# A helical minibinder against a recombinase catalytic domain

A phenylalanine stands out from a strand of the target, a resolvase/invertase-type recombinase catalytic domain-containing protein from Eubacteriales. Around it lie a largely hydrophobic helix face and several polar and charged side chains. A 65-residue minibinder covers this site with two helices and their connecting loop.

Target sequence: MKMKRRIGIYHYQYYRGACKLCYRHFIQEMVESYEKCHEVAEEIYGKENCEFLHYTDFGQYDSENTDRPSFRRIMEAIEKKELDVVMCYGLNNITINEELLIKFYKYVRSQGMEFLTADHGRDAMKYIDIYIEKNNL

Starting binder sequence: MDPEFREIAKLSKRIVKDDDLTERQQRTVLTLFLSMSKRFYKQSNDPDDKKEYQKTIDLIEDFLN

Computed backbone of the complex, before any changes:
């Protein structure tokens, strides 16, 4: 019996469409984000044990909130217990609003899910937990 | 039609023909856009929108295969 981990990767990226340099940067950043997330998750869980589910928002959304269509979709998947792991390249790919970020992290963990970043792997949870404790959050 | 999909369709057409991208870059982004386009198709009840979603799906699948 094969038990695959369902890994929800969330990525938000600003993109304005009309700028040629923005187009190149957008492609490079998106490729790096998803490839690195896959690589890190596969190293942690094993290549054959990963099922990736992608939740992507791009455009001119406000980085200070999470009011975005695909963020609503990953929140729904978390609530319905359709994921085992939530992942992003880095925390700023979710929001730069610390209060919302911590609220999201706590919610993910409260649902029994692991939280990873591409830059810190599982250590992301340790760093966030230490930060929460240190600042009484 | 969702404005996010309009952007996906534009980008997909551009990426398929972009000689300055590596095949790896093209395949990575187009695989993502294929998945998103299929989701829009499945969730939609509008036949005109579904036709447009299918055009993008066909474009991407033709490139990837």
């Amino acid at each position: 019996m094969k038990m695959k981990r369902r890994i929800g990767i969330y990525h938000y990226q600003y993109y304005r469409g009309a700028c040629k340099l923005c187009y190149r940067h957008f492609i490079q950043e998106m490729v790096e984000s998803y490839e690195k997330c896959h690589e890190v998750a596969e190293e942690i869980y094993g290549k054959e044990n990963c099922e990736f589910l992608h939740y992507t928002d791009f455009g001119q959304y406000d980085s200070e909130n999470t009011d975005r269509p695909s963020f609503r979709r990953i929140m729904e998947a978390i609530e319905k217990k359709e994921l085992d792991v939530v992942m992003c390249y880095g925390l700023n790919n979710i929001t730069i609003n610390e209060e919302l970020l911590i609220k999201f992290y706590k919610y993910v963990r409260s649902q029994g899910m692991e939280f990873l970043t591409a830059d810190h792997g599982r250590d992301a949870m340790k760093y966030i937990d230490i930060y929460i404790e240190k600042n009484n959050l | 039609m969702d404005p996010e999909f309009r952007e996906i369709a534009k980008l997909s057409k551009r990426i398929v023909k972009d000689d300055d991208l590596t095949e790896r870059q093209q395949r990575t982004v187009l695989t993502l856009f294929l998945s998103m386009s299929k989701r829009f198709y499945k969730q939609s009840n509008d036949p005109d929108d579904k036709k447009e979603y299918q055009k993008t799906i066909d474009l991407i699948e033709d490139f990837l295969n």

All structures and binding effects described here are computed, not measured. Each variant carries one binder mutation and is compared with its parent, the best design up to that point.

## The strand edge beside Arg73

The Met36Glu variant, set against the starting design, is predicted to bind far more tightly. Methionine, on the binder's second helix, simply rests against target Thr56. Glutamate keeps that contact, hydrogen-bonds to the Thr56 backbone and to target Ser70, and forms a salt bridge with target Arg73. A carboxylate appears to suit this polar, positively charged patch much better than a hydrophobic chain. The variant becomes the parent.

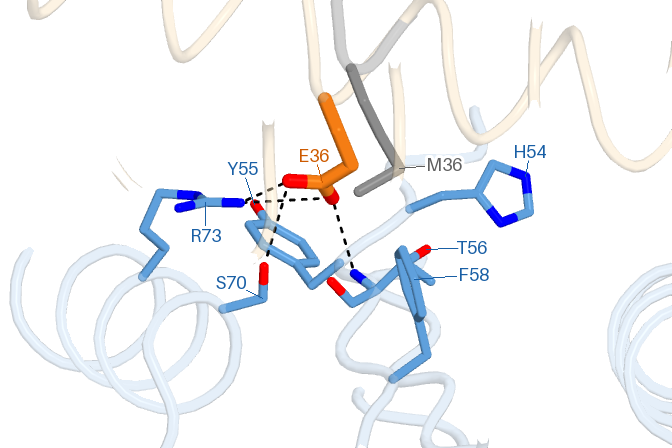
Met36Glu, with the old side chain in gray, the new one in orange and target residues, including Thr56, Ser70 and Arg73, in blue. Dashes in these pictures mark polar contacts in a single prediction; a bond that most other predictions lack is treated as absent in the text.

## The binder's loop and second helix

According to the prediction, Asp20Gly binds far worse than the parent. Both aspartate and glycine only graze target Arg24, so direct contacts do not explain the drop. Glycine may make the loop between the binder's helices too flexible.

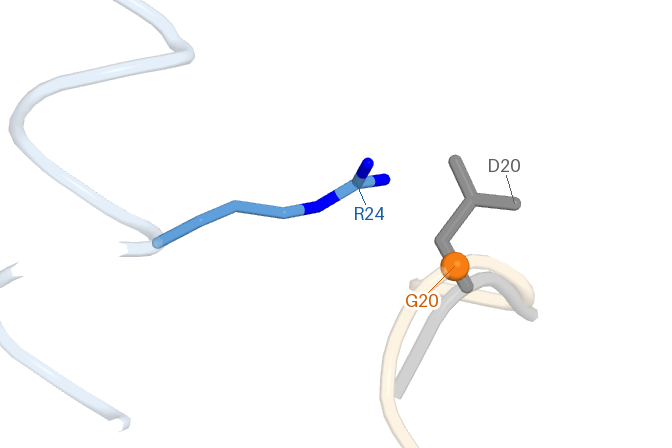
Asp20Gly beside target Arg24.

The computed consequence of Leu32Asp is greatly weakened binding. Leucine, on the second helix, lies against the rings of target Tyr34 and His54, whereas aspartate touches target Met30 and hydrogen-bonds to Thr56. The new bond probably cannot repay the lost packing and the cost of drawing a charge out of water.

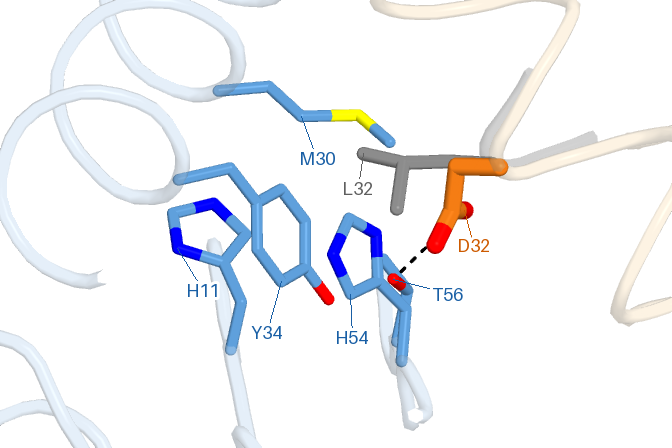
Leu32Asp among target Met30, Tyr34, His54 and Thr56.

With Arg24Tyr included, the binder is expected to underperform the parent. Arginine, near the start of the second helix, forms a salt bridge with target Glu35. Tyrosine leans on Glu35 and target Val31, but neutral packing seems a poor exchange for the charge pair.

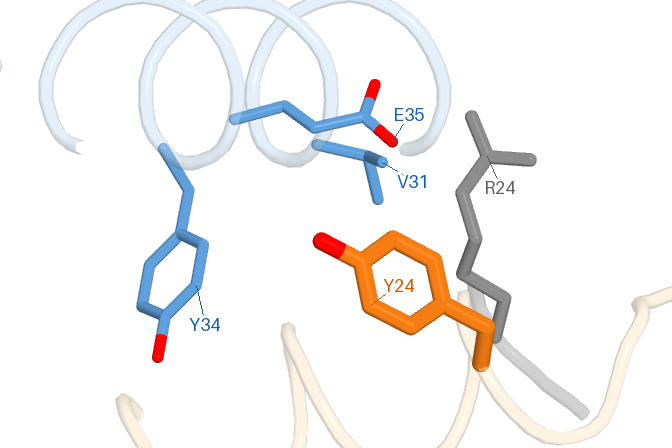
Arg24Tyr with target Val31, Tyr34 and Glu35.

## The polar patch and the target's helix face

The sequence containing Glu4Lys is predicted to bind more tightly. Glutamate, early in the first helix, touches target Phe58 and hydrogen-bonds to Tyr61, but sits near the like charge of target Asp57. Lysine makes a salt bridge with Asp57, meets target Pro69, and hydrogen-bonds to Ser70 and the Thr56 backbone, although it approaches the positive Arg73. Either the new bonds or relief from the acidic neighbor could account for the gain. Lys4 joins Glu36 in the parent.

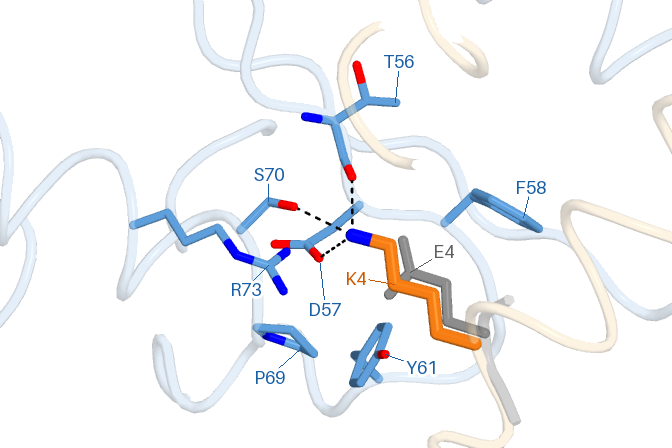
Glu4Lys with target Thr56, Asp57, Tyr61, Pro69, Ser70 and Arg73.

Against this new parent, Gln25Ile binds far more weakly in the model. Glutamine reaches from the second helix across target Ile27 and Val31. Isoleucine retains only Val31, and binder Leu21 also loses Ile27. A shorter, branched side chain may be the wrong shape here, despite the hydrophobic surroundings.

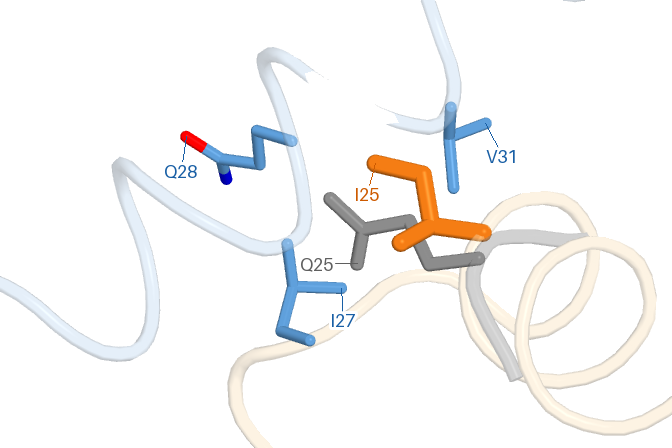
Gln25Ile facing target Ile27, Gln28 and Val31.

The prediction has Glu36His binding far worse than the parent. Histidine preserves the packing and backbone hydrogen bond at target Thr56, but gives up the links to Ser70 and Arg73. Binder Ser35 and Arg39 also lose their hydrogen bonds to the backbone of target His54. Polarity alone apparently cannot replace the carboxylate.

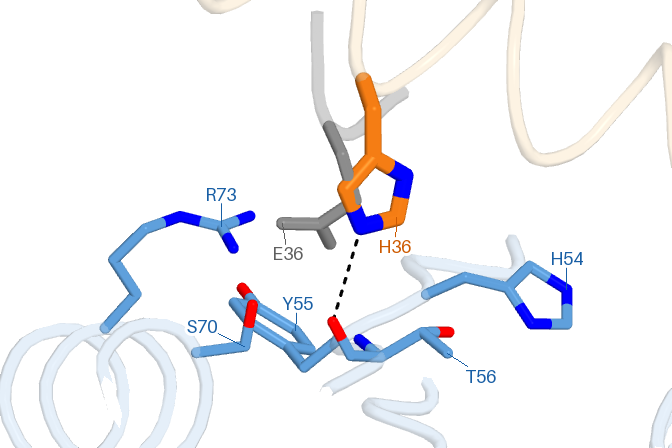
Glu36His with target His54, Thr56, Ser70 and Arg73.

The modelled consequence of Lys4Thr is essentially preserved binding. Threonine keeps only the hydrogen bond to target Ser70, while binder Asp2 pairs with target Arg73 and binder Pro3 meets target Pro69. The salt bridge to Asp57 thus looks dispensable, although these neighbors may compensate. The parent keeps lysine.

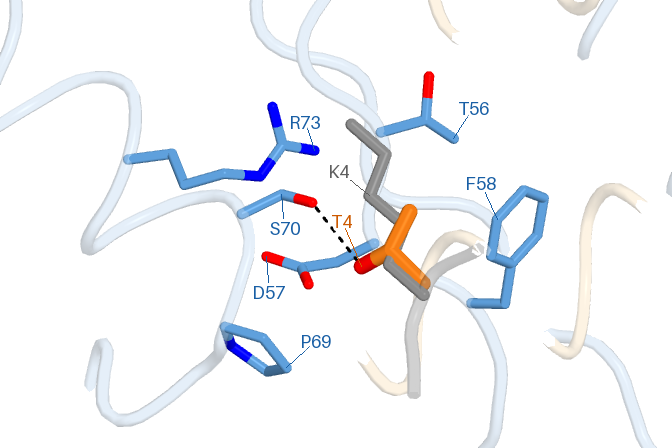
Lys4Thr near target Asp57, Pro69, Ser70 and Arg73, with the old binder superimposed on the new pose.

As long as it carries Gln25Met, the binder is predicted to fall short of the parent. Methionine touches target Gln28 and Val31 but misses Ile27. The penalty is smaller than with isoleucine, yet both replacements abandon Ile27, which suggests that glutamine's placement matters more than added hydrophobicity.

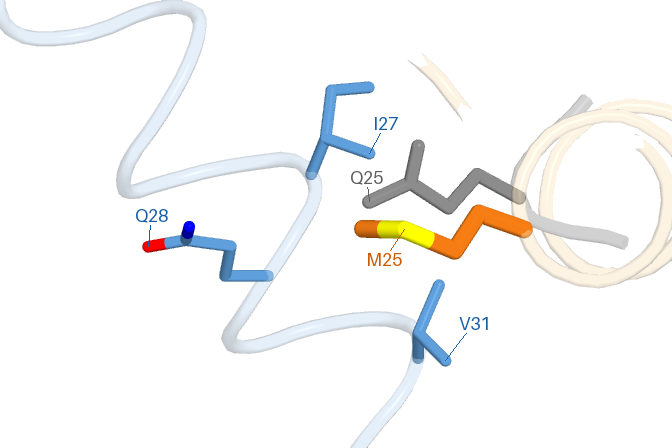
Gln25Met alongside target Ile27, Gln28 and Val31.

## The aromatic cluster and its rim

The sequence containing Ile15Leu binds more loosely in the model. Isoleucine, on the first helix, fits against target Tyr23 and Ile27, while leucine only brushes them. Since the two are isomers, the position of the branch probably decides the fit.

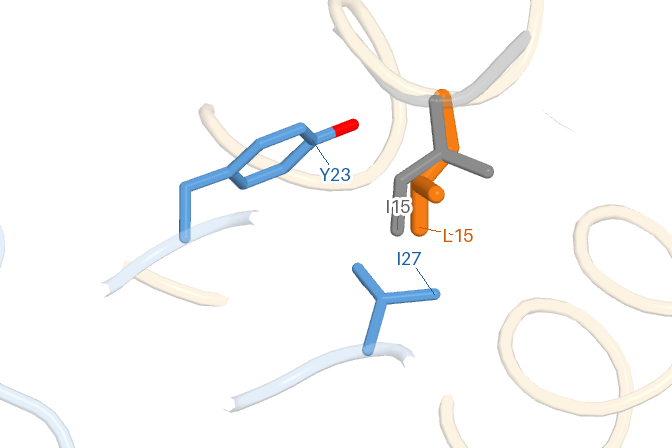
Ile15Leu with target Tyr23 and Ile27.

Compared with the parent, Phe33Asp is predicted to bind far more weakly. Phenylalanine extends from the second helix to target Phe26 and Phe58. The variant cannot be placed on the target with confidence, so its contacts are unknown. Replacing a large ring with a small charged group plausibly disrupts this aromatic cluster.

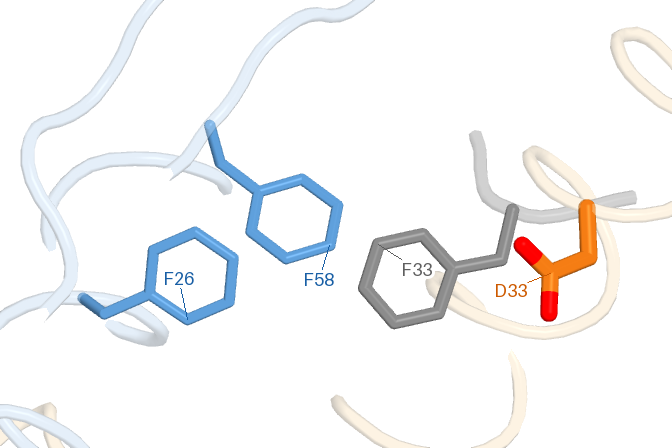
Phe33Asp with target Phe26 and Phe58, the variant superimposed on the parent's pose.

According to the prediction, Lys4Ala binds about as well as the parent. Alanine retains only the contact with target Pro69, without any of lysine's polar bonds. This suggests that the earlier gain came mainly from removing glutamate near target Asp57. Lysine again stays.

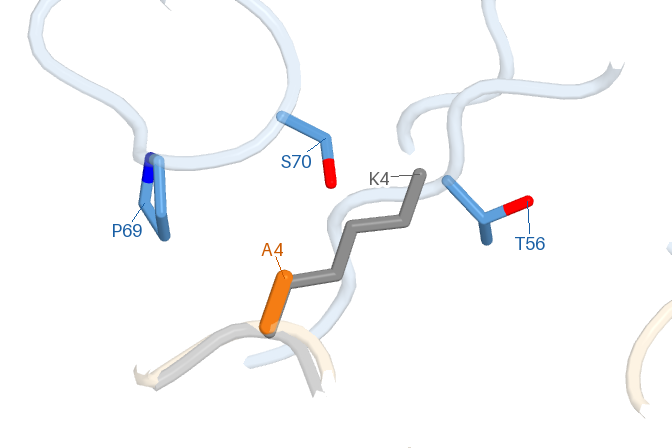
Lys4Ala near target Thr56, Pro69 and Ser70, with the old binder overlaid on the new pose.

## Along the second helix

The predicted consequence of Glu36Tyr is much weaker binding. Tyrosine reproduces glutamate's packing on target Thr56 and its hydrogen bonds to the Thr56 backbone and Ser70, but not the salt bridge with Arg73. As with histidine, binder Arg39 now sits close to that positive charge. Both results point to a need for negative charge here, though the bulk of a ring may also hurt.

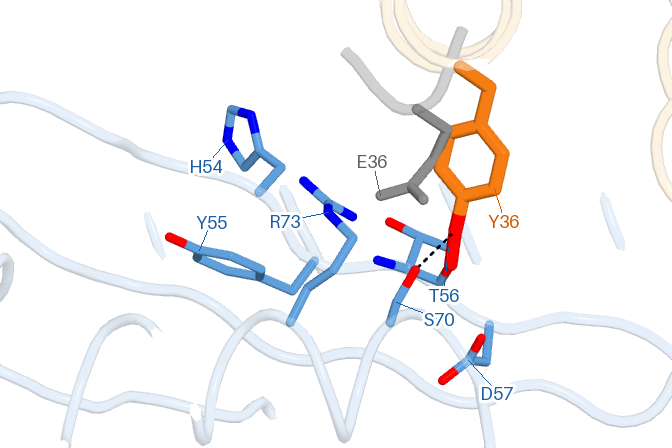
Glu36Tyr with target His54, Thr56, Ser70 and Arg73.

With Gln43Arg included, the binder is expected to track the parent closely. Glutamine lies against target Arg73 and hydrogen-bonds to it. Arginine gains a salt bridge with target Glu76, but brings like charge beside Arg73, which loses its pairing with binder Glu36. The gain and losses seem to cancel, and the mutation is not carried forward.

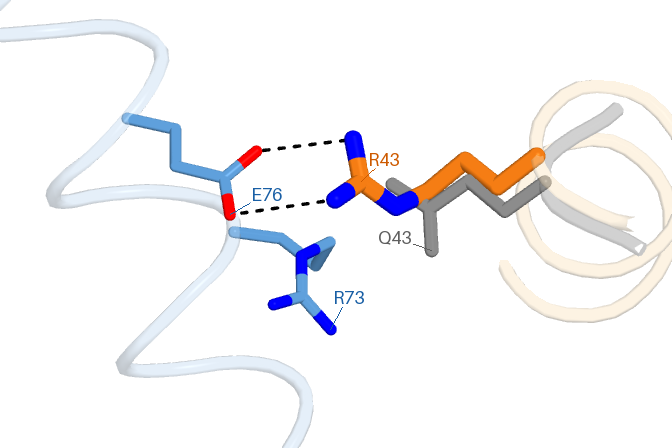
Gln43Arg with target Arg73 and Glu76.

The sequence containing Val29Ser is computed to bind far more loosely. Both side chains touch target Ile27, so the local contact alone does not explain the result. Nearby, however, binder Gln25 loses target Ile27 and Val31, and binder Thr28 loses target Tyr34. Valine's nonpolar bulk may keep this whole stretch seated.

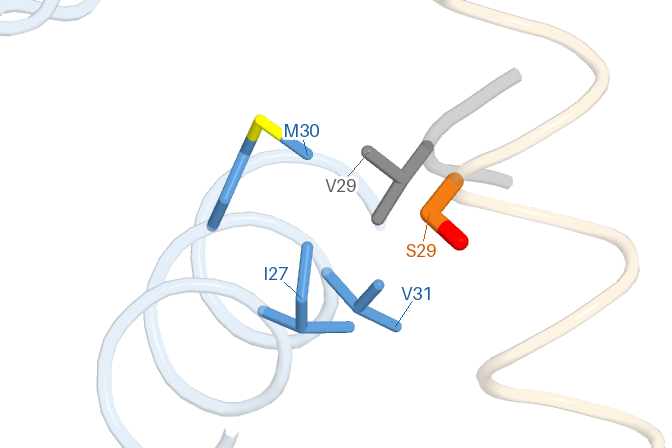
Val29Ser facing target Ile27, Met30 and Val31.

Set against the parent, Arg39Ala is predicted to bind more tightly. Arginine hydrogen-bonds to the backbone of target His54 and lies along Tyr55 and Arg73, whereas alanine touches only Arg73. Removing a positive charge near that target arginine may be worth more than the contacts surrendered. Ala39 is carried forward with Lys4 and Glu36.

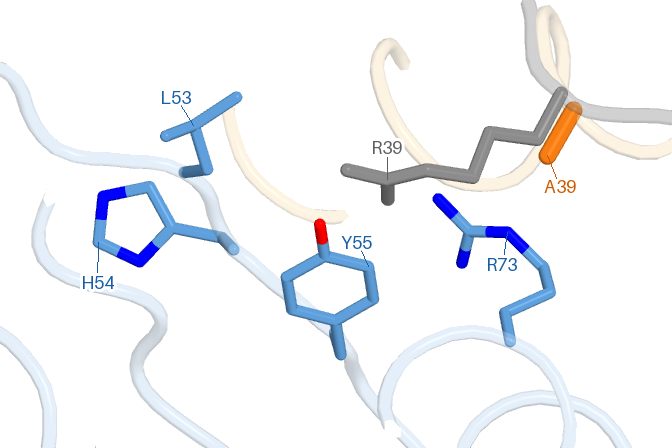
Arg39Ala with target His54, Tyr55 and Arg73.

## The first helix over Phe58

According to the prediction, Leu11Arg binds worse than this parent. Leucine nestles among target Tyr15, Tyr23 and Phe58. Arginine instead hydrogen-bonds to Tyr15 and touches target Phe26. These aromatic surroundings appear to prefer a compact hydrophobic group to a long charged one.

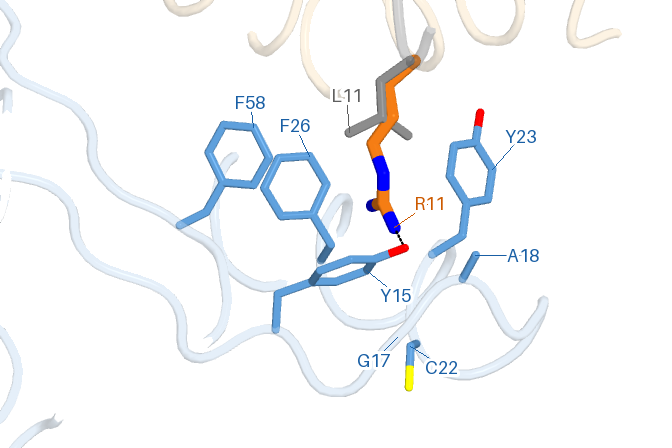
Leu11Arg among target Tyr15, Tyr23, Phe26 and Phe58.

The computed consequence of Lys4Met is roughly unchanged binding. Methionine lies against target Asp57 and Phe58, without lysine's salt bridge or hydrogen bonds. Like threonine and alanine, it fits the view that this position mainly needs to avoid a negative charge. Lysine is retained.

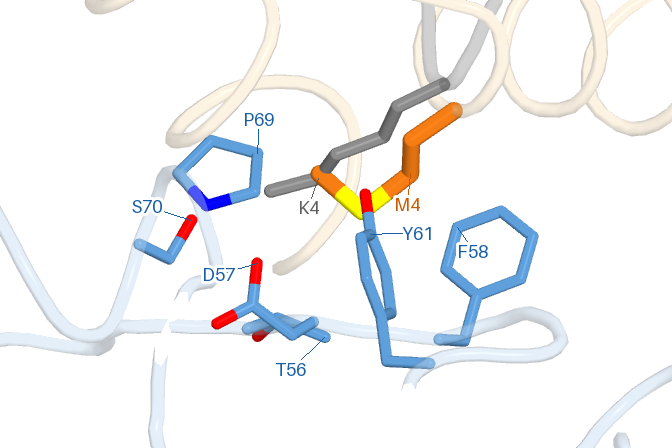
Lys4Met with target Asp57, Phe58, Pro69 and Ser70.

## The interface as a whole

The best design of the series combines Glu4Lys, Met36Glu and Arg39Ala. It is predicted to bind far better than the starting design, and its interface is modelled with confidence.

Final binder sequence: MDPKFREIAKLSKRIVKDDDLTERQQRTVLTLFLSESKAFYKQSNDPDDKKEYQKTIDLIEDFLN

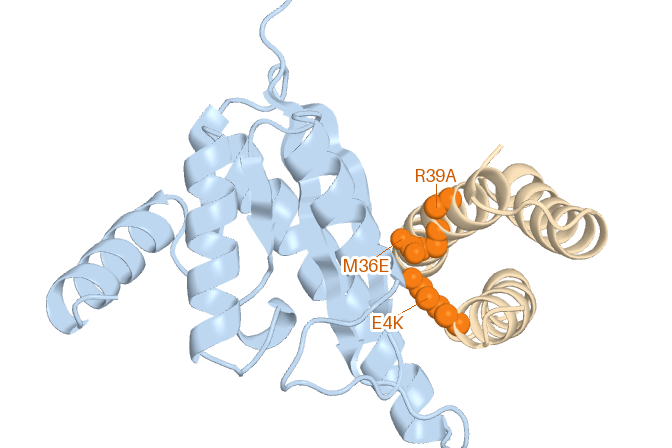
The final complex, with the target in pale blue, the binder in pale orange and side chains that differ from the start as orange spheres.

The predictions favor a closely fitted hydrophobic center. Binder Leu11 and Phe33 engage the aromatic cluster around target Phe58, binder Ile15 and Val29 cover target Ile27, and binder Leu32 meets target Tyr34 and His54. The charged or polar replacements tried in this center all lower predicted binding, as does a mere change of branching at position 15. Beside it, the preferred binder residues are glutamine at 25, arginine at 24 opposite target Glu35, and aspartate rather than glycine at 20.

At the polar patch, the predictions favor matched charges over additional contacts. Binder position 36 is best served by glutamate, which reaches target Thr56, Ser70 and Arg73, and position 39 does better with a small neutral side chain. Position 43 accepts glutamine or arginine, and position 4 accepts lysine, threonine, alanine or methionine. The choices to avoid are glutamate at 4 beside target Asp57, arginine at 39 beside target Arg73, and methionine or a ring in place of the carboxylate at 36.